# Nanobody side-chain swaps against ThiS

The target is thiamine biosynthesis protein ThiS from Bacillaceae.

Target sequence: MMIQLNGRKITVDNGITTVQKLLEAYQLDNRIVIVEKNKEIIDKSNYTDEQLQENDVVELVHFVGGG

Starting nanobody, numbered sequentially: EVQLLESGGGLVQAGDSLRLSCAASGRTSSIFEMGWFRQAPGKEREFVAAILWKVVITYYADSVKGRFTISRDNAKNTVYLQMNSLKPEDTAIYYCAADKRPPLSPEVRPSDFAYWGQGTQVTVSS

Predicted complex (target, then binder):
């Protein structure tokens, strides 16, 4: 499956099917982030249910604490 | 800290295939992503392909998509670049690169990677 993440066209493994799993792959699941999918902000409570689909456009905004 | 060593370069003809290897040594457990850049004479170093170290997430420059495949063997701390359907414009020094940070910037730039190999020459004749 191919999606755009922060402007990069990436191919994700079949097991990375949700916003939650995408954050885990980037080691951001325990960080404060703002997630936009197709210009809609995804609430943290919906990360495990929000599906990724071919050509989704995802933006991750990670607040840098200390570095 | 992290050392990278490329191998597999050489002289081939257009249409041939070639596989590059990049062996990582040192503190490899801290690597988040590895990838390949290339630099043709008189040009800037350009992105080719990258892969995350612990999960299968890959991305490619448009110019190589469909022809090149990046893969990894974590047991050997090694990343491969399988280059198929090679063209003369693929002639370059190919550099392996690695970084410890998640790749969250919109562009893939050489400055995004902290560790570099010495490069391996790939020459594609017509």
């Amino acid at each position: 499956m191919m999606i755009q993440l922060n402007g990069r066209k990436i191919t994700v493994d079949n097991g990375i099917t949700t916003v939650q799993k995408l954050l885990e792959a980037y080691q951001l699941d325990n960080r404060i982030v703002i997630v936009e999918k197709n210009k809609e902000i995804i609430d943290k409570s919906n990360y495990t249910d929000e599906q990724l689909q071919e050509n989704d456009v995802v933006e991750l905004v990670h607040f840098v604490g200390g570095g | 800290e992290v050392q990278l060593l490329e191998s597999g370069g050489g002289l081939v003809q257009a249409g041939d295939s070639l596989r590059l290897s990049c062996a990582a040594s040192g503190r490899t457990s801290s690597i988040f992503e590895m990838g390949w850049f290339r630099q043709a004479p008189g040009k800037e170093r350009e992105f080719v392909a990258a892969i995350l170290w612990k999960v299968v997430i890959t991305y490619y420059a448009d110019s190589v998509k469909g022809r090149f495949t990046i893969s990894r063997d974590n047991a050997k701390n090694t990343v491969y670049l399988q280059m198929n359907s090679l063209k003369p414009e693929d002639t370059a020094i190919y550099y392996c690169a690695a970084d410890k940070r998640p790749p969250l910037s919109p562009e893939v730039r050489p400055s995004d990677f902290a560790y570099w190999g010495q490069g391996t020459q790939v020459t594609v004749s017509s």

All structures and binding outcomes here are computed predictions, not experimental measurements.

## Y59N and L104Y

Predicted affinity fell sharply with Y59N and L104Y. In the starting design, Y59 in CDR2 lay against target R8 and I10 and hydrogen-bonded to R8, while L104 in CDR3 touched target Y26 and L28. The new design could not be placed reliably, so whether shrinking 59 or enlarging 104 mattered remained open.

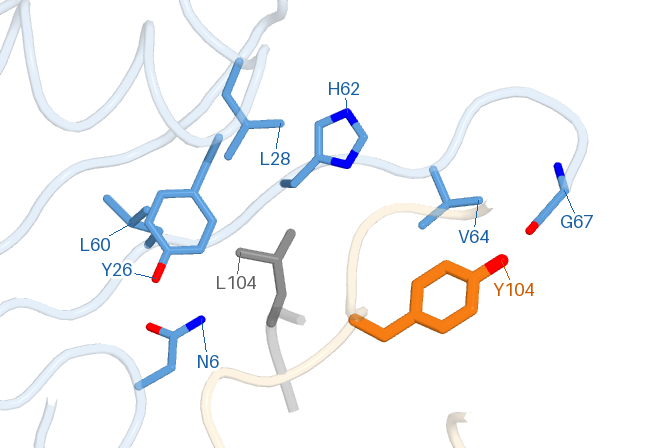
L104Y overlaid on the earlier pose, with the old side chain gray, the new one orange and target residues including N6, Y26 and L28 blue. In every panel, a dashed line is a polar contact in that particular model; the text follows the consensus of the predictions, so the two can differ.

## P103L and S105K

With P103L and S105K, the design was expected to be a much stronger binder. P103 had rested on target Y26, whereas L103 contacted target R8 and hydrogen-bonded to it through the backbone. Replacing proline frees a backbone NH and loosens the loop, which may have improved the fit. K105 kept serine's backbone bond to R8. Binder P106 also reached target G7, although E107 lost its bond to R8. This became the current lead.

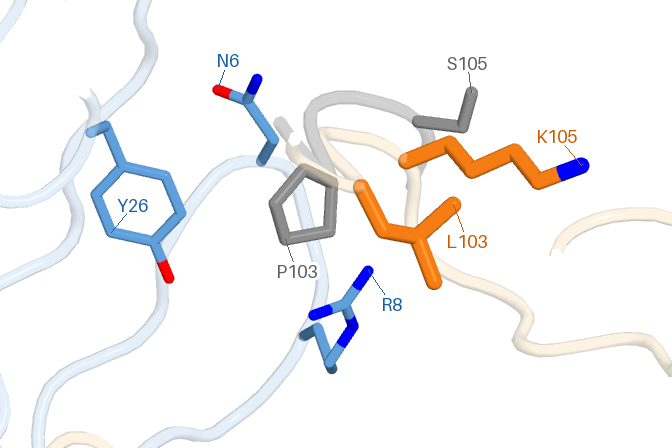
P103L and S105K beside target N6, R8 and Y26.

## T58F, L103M, K105E and P106Q

Together, T58F, L103M, K105E and P106Q were expected to hurt. The backbone bonds at 58, 103 and 105 survived, F58 added packing on target T11, and Q106 still touched target G7. M103 lacked leucine's packing against target R8, a possible cost, though no swap was tested alone.

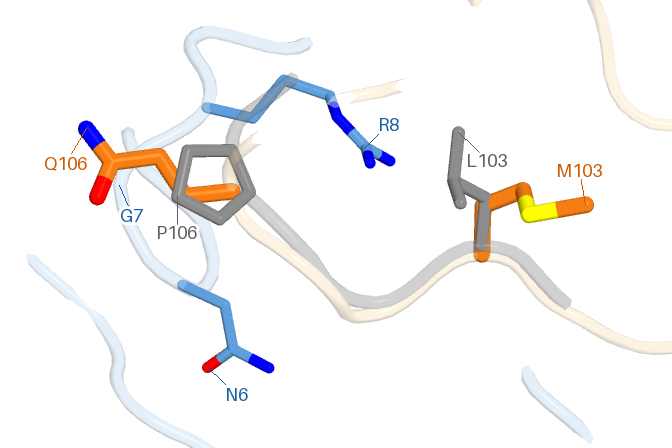
P106Q and L103M near target N6, G7 and R8.

## V56R and L104H

V56R with L104H produced a steep fall in predicted affinity. R56 retained valine's contacts with target D13 without forming a salt bridge. H104 kept the backbone bond to target N6 but left target Y26 for H62, suggesting that a polar ring suited this spot less than leucine.

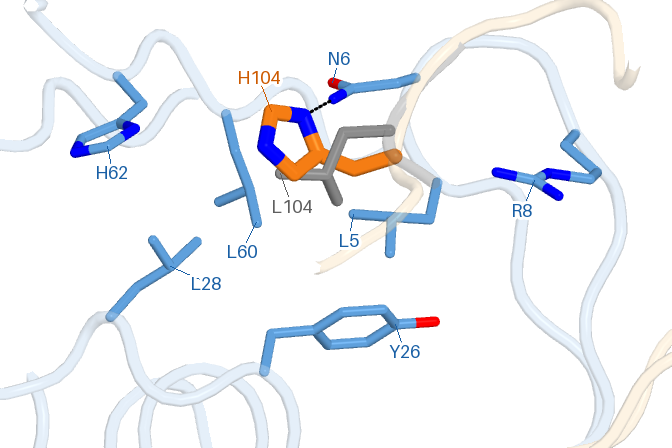
L104H among target L5, Y26, L28 and H62.

## F32N, L52F, L103A and L104I

A far weaker binder was expected from F32N, L52F, L103A and L104I, and no dependable pose emerged. In the current lead, F32 in CDR1, L52 and L104 all touched target Y26. Reshaping them together may have disrupted the hydrophobic cover around that ring.

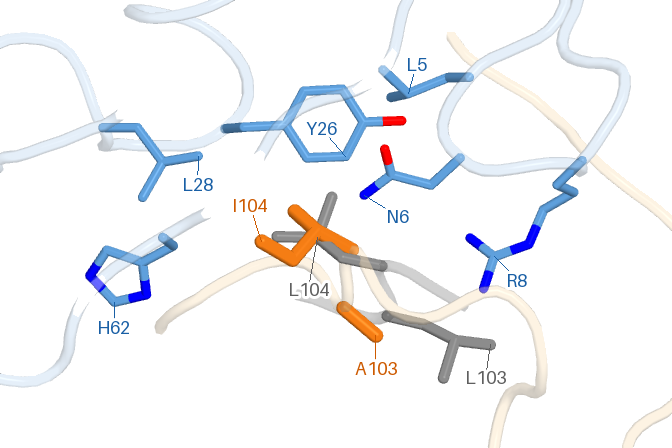
L104I and L103A near target N6, R8 and Y26.

## L52Y and K105Y

Predicted affinity dropped heavily with L52Y and K105Y. L52 had sat against target Y26, and K105 had made a backbone bond to target R8. Either bulky ring might have crowded the interface, but the model found no convincing arrangement to inspect.

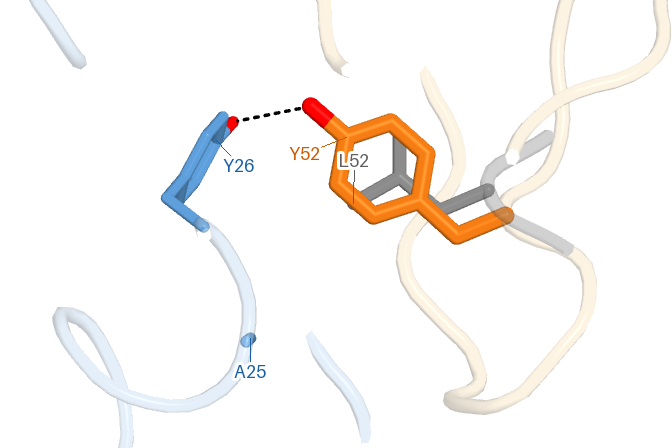
L52Y beside target A25 and Y26.

## V56A, K100T, R101G and L103P

The combination of V56A, K100T, R101G and L103P was expected to hurt. A56 lost the backbone bond to target D13 and only grazed that stretch. Neither 100 nor 101 made steady contact before or after. Proline at 103 returned to target Y26, giving up its hold on R8, and P106 left target G7. Binder E33 and E107 picked up interactions with R8, apparently too little to compensate.

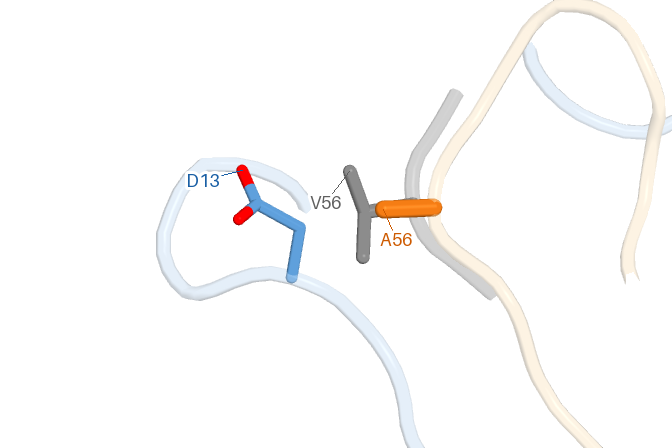
V56A next to target D13.

## V56Y and K100E

Predicted affinity rose with V56Y and K100E, and both entered the current lead. Y56 made the same backbone bond and packing with target D13 as valine, while E100, like lysine, had no steady target contact. The contacts did not explain the gain.

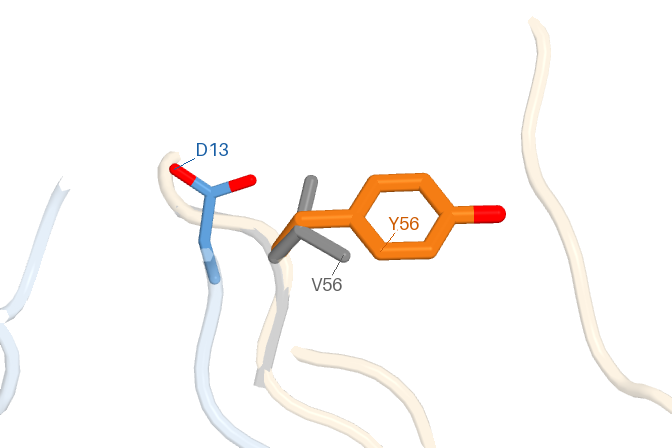
V56Y next to target D13.

## R101S and P102R

R101S and P102R gave a design expected to bind much more weakly. R101 had made no lasting target contact, and P102 had leaned on target Y26. With the new pose uncertain, a change in CDR3 shape was only a guess.

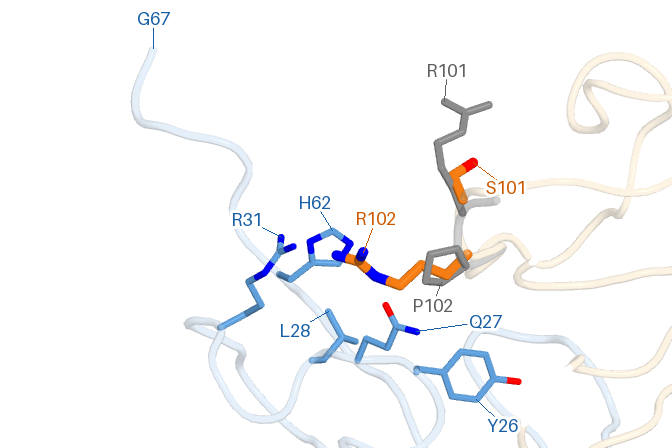
P102R and R101S near target Y26, Q27, L28 and R31.

## M34I, Y56V, D99S and P102R

M34I, Y56V, D99S and P102R were together expected to help. R102 hydrogen-bonded to the backbone of target Y26 and Q27 and lay against Y26 and L28. Arginine's long chain can pack while its tip donates hydrogen bonds, which perhaps outweighed the nearby positive charge of target R31. L104 gained contact with target L5, though L103 stopped packing on R8.

V56 kept the contacts with target D13, and 34 and 99 stayed without steady contacts. All four swaps passed into the current lead. Since P102R was tolerated here, the previous design's trouble may have come from R101S or the different background.

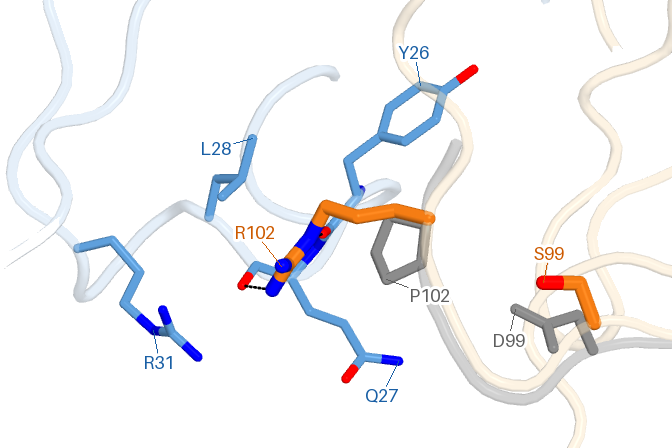
P102R and D99S near target Y26, Q27, L28 and R31.

## Y59H and R102N

Predicted affinity fell a long way with Y59H and R102N. H59 still lay against target R8 and I10 and added a hydrogen bond to R8, which also formed a salt bridge with binder E33. The shorter N102 bonded to the target Y26 backbone but lost the Q27 bond and arginine's packing, the more visible cost.

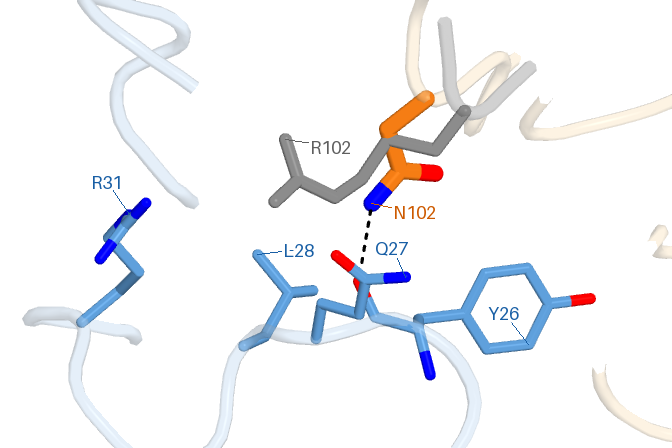
R102N beside target Y26, Q27, L28 and R31.

## Y59L and L104I

Y59L plus L104I was expected to hurt badly. L59 touched target R8 but no longer I10. I104, branched closer to the backbone than leucine, kept target N6 and Y26 but lost L5. The neighboring K105 and P106 let go of target R8 and G7, suggesting a shifted loop, and a salt bridge from binder E33 to R8 did not offset this.

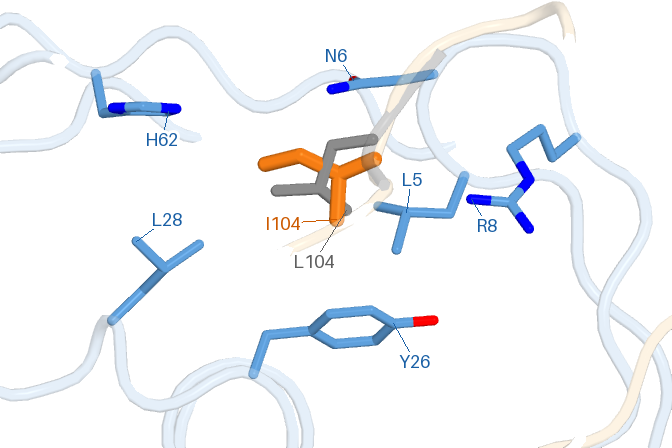
L104I among target L5, N6, Y26 and L28.

## Y59L and K105R

The design carrying Y59L and K105R was expected to be a far weaker binder. This time L59 touched both target R8 and I10. R105, despite keeping lysine's charge, lost the backbone bond to R8 and only brushed the target, while P106 left target G7. Both Y59L designs therefore lost the same CDR3 contacts, though each had another swap that could have been responsible.

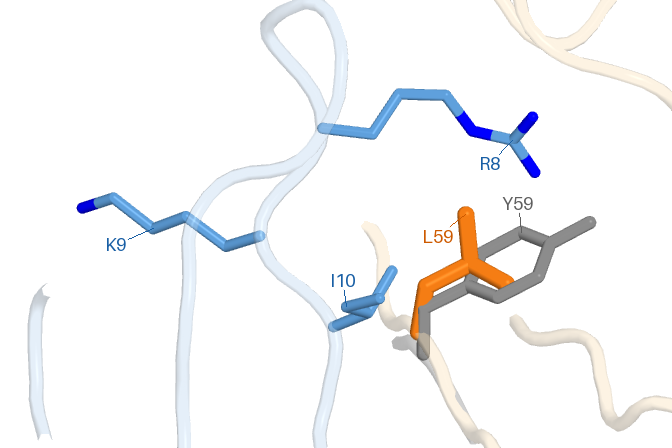
Y59L beside target R8, K9 and I10.

## E100L, R102P, K105G and P106A

Predicted affinity fell with E100L, R102P, K105G and P106A. G105 and A106 preserved their predecessors' contacts, and L100 made no steady ones. P102 rested on target Y26 and Q27 but could not supply arginine's hydrogen bonds, and L104 lost target L5. These losses seemed to outweigh new contacts from V55 to target I16 and from Y59 to target R8.

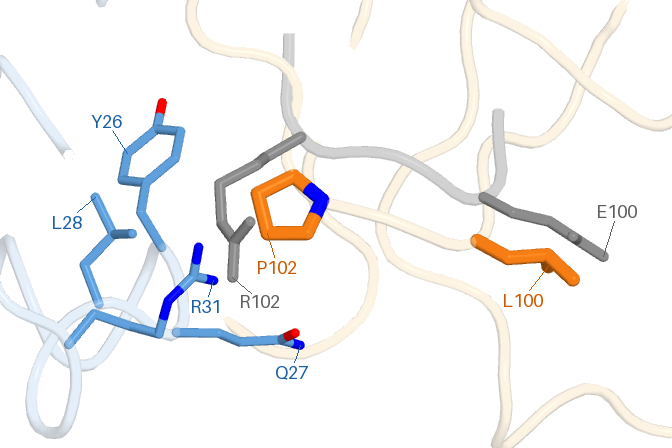
R102P and E100L near target Y26, Q27, L28 and R31.

## V56A and R102P

A weaker binder was expected from V56A and R102P. Here A56 kept both the backbone bond and the packing with target D13. P102 touched only target Y26, so losing arginine's hydrogen bonds and its reach to L28 was the likelier cause.

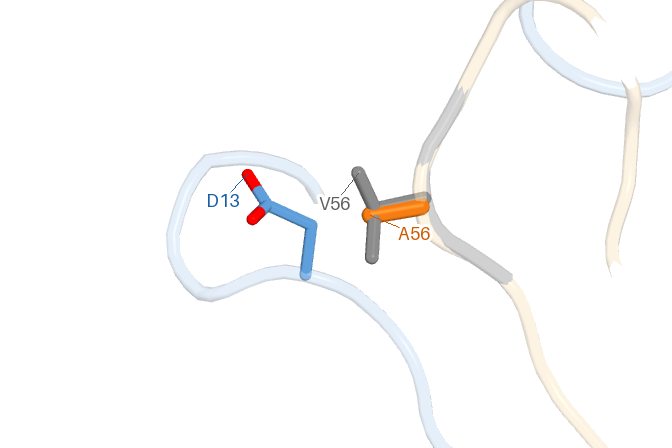
V56A next to target D13.

## R102D and P106R

R102D and P106R sent predicted affinity sharply down. D102 traded all of arginine's contacts for a hydrogen bond to target H62. A carboxylate cannot donate to backbone carbonyls, which may explain the move. R106 merely skimmed the target turn around G7, where proline had packed.

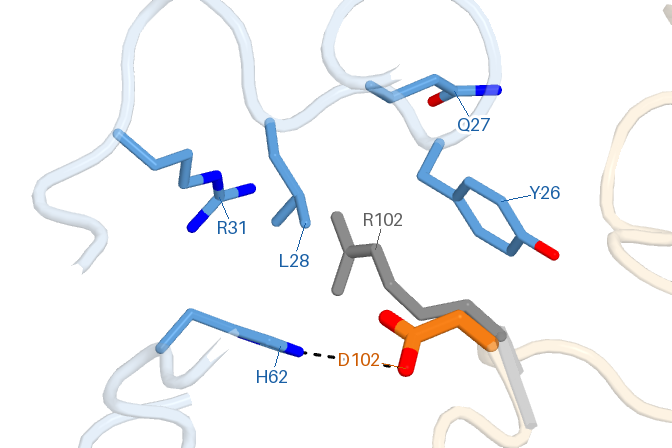
R102D near target Y26, Q27, R31 and H62.

## F32A, Y59H, R102F and P106D

F32A, Y59H, R102F and P106D were expected to hurt. A32 lost contact with target Y26 and Q27, while F102 packed on them without hydrogen bonding. H59 bonded to target R8 but left I10, and K105 lost its bond to R8. D106 added a backbone bond to target N6, and binder E33 paired with R8, but these polar gains apparently fell short.

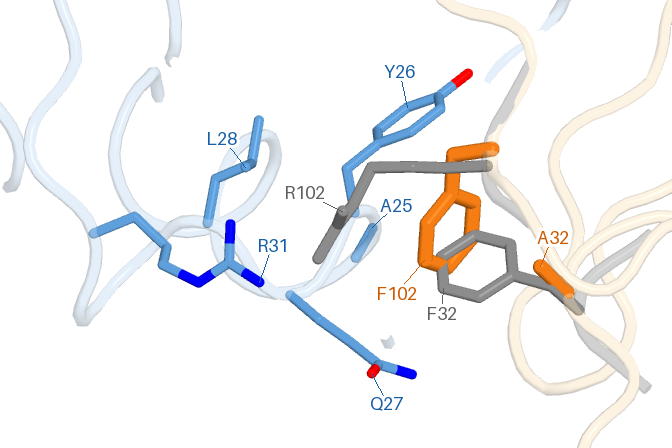
R102F and F32A beside target A25, Y26, Q27 and L28.

## What ThiS wants from a binder

The best design carried M34I, D99S, K100E, P102R, P103L and S105K. It had a confidently modelled interface and was expected to bind much more strongly than the start.

Its sequence: EVQLLESGGGLVQAGDSLRLSCAASGRTSSIFEIGWFRQAPGKEREFVAAILWKVVITYYADSVKGRFTISRDNAKNTVYLQMNSLKPEDTAIYYCAASERRLLKPEVRPSDFAYWGQGTQVTVSS

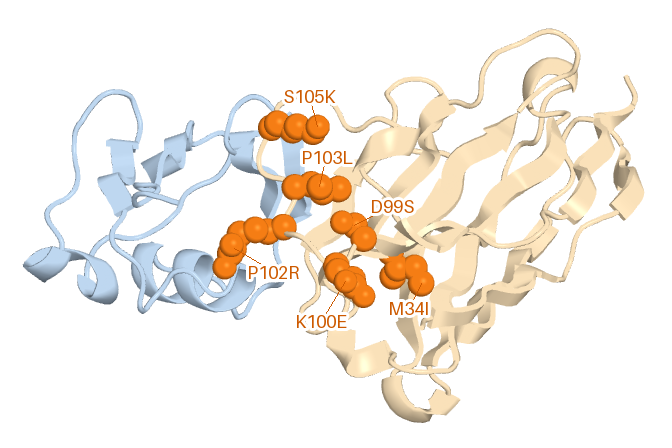
The final complex, with the target pale blue, the binder pale orange and side chains changed from the start as orange spheres.

The predictions favor hydrophobic cover around target Y26, supplied by binder F32, L52, I57 and L104, with V55 on neighboring A25. At 102 they favor arginine, which both packs and bonds to the target backbone at Y26 and Q27.

Backbone hydrogen bonds carry much of the rest: binder 56 and 58 pair with target D13 and T11, and 103 to 105 hold target N6 and R8. Valine or tyrosine served at 56. The favored loop has L103, L104, K105 and P106, with Y59 lying across target R8 and I10.

The predictions argue against proline at 103, acidic or short residues at 102, and replacing Y59 or L104. A salt bridge from binder E33 to target R8 never accompanied a predicted improvement. Because every swap came with others, these single-position preferences remain inferences.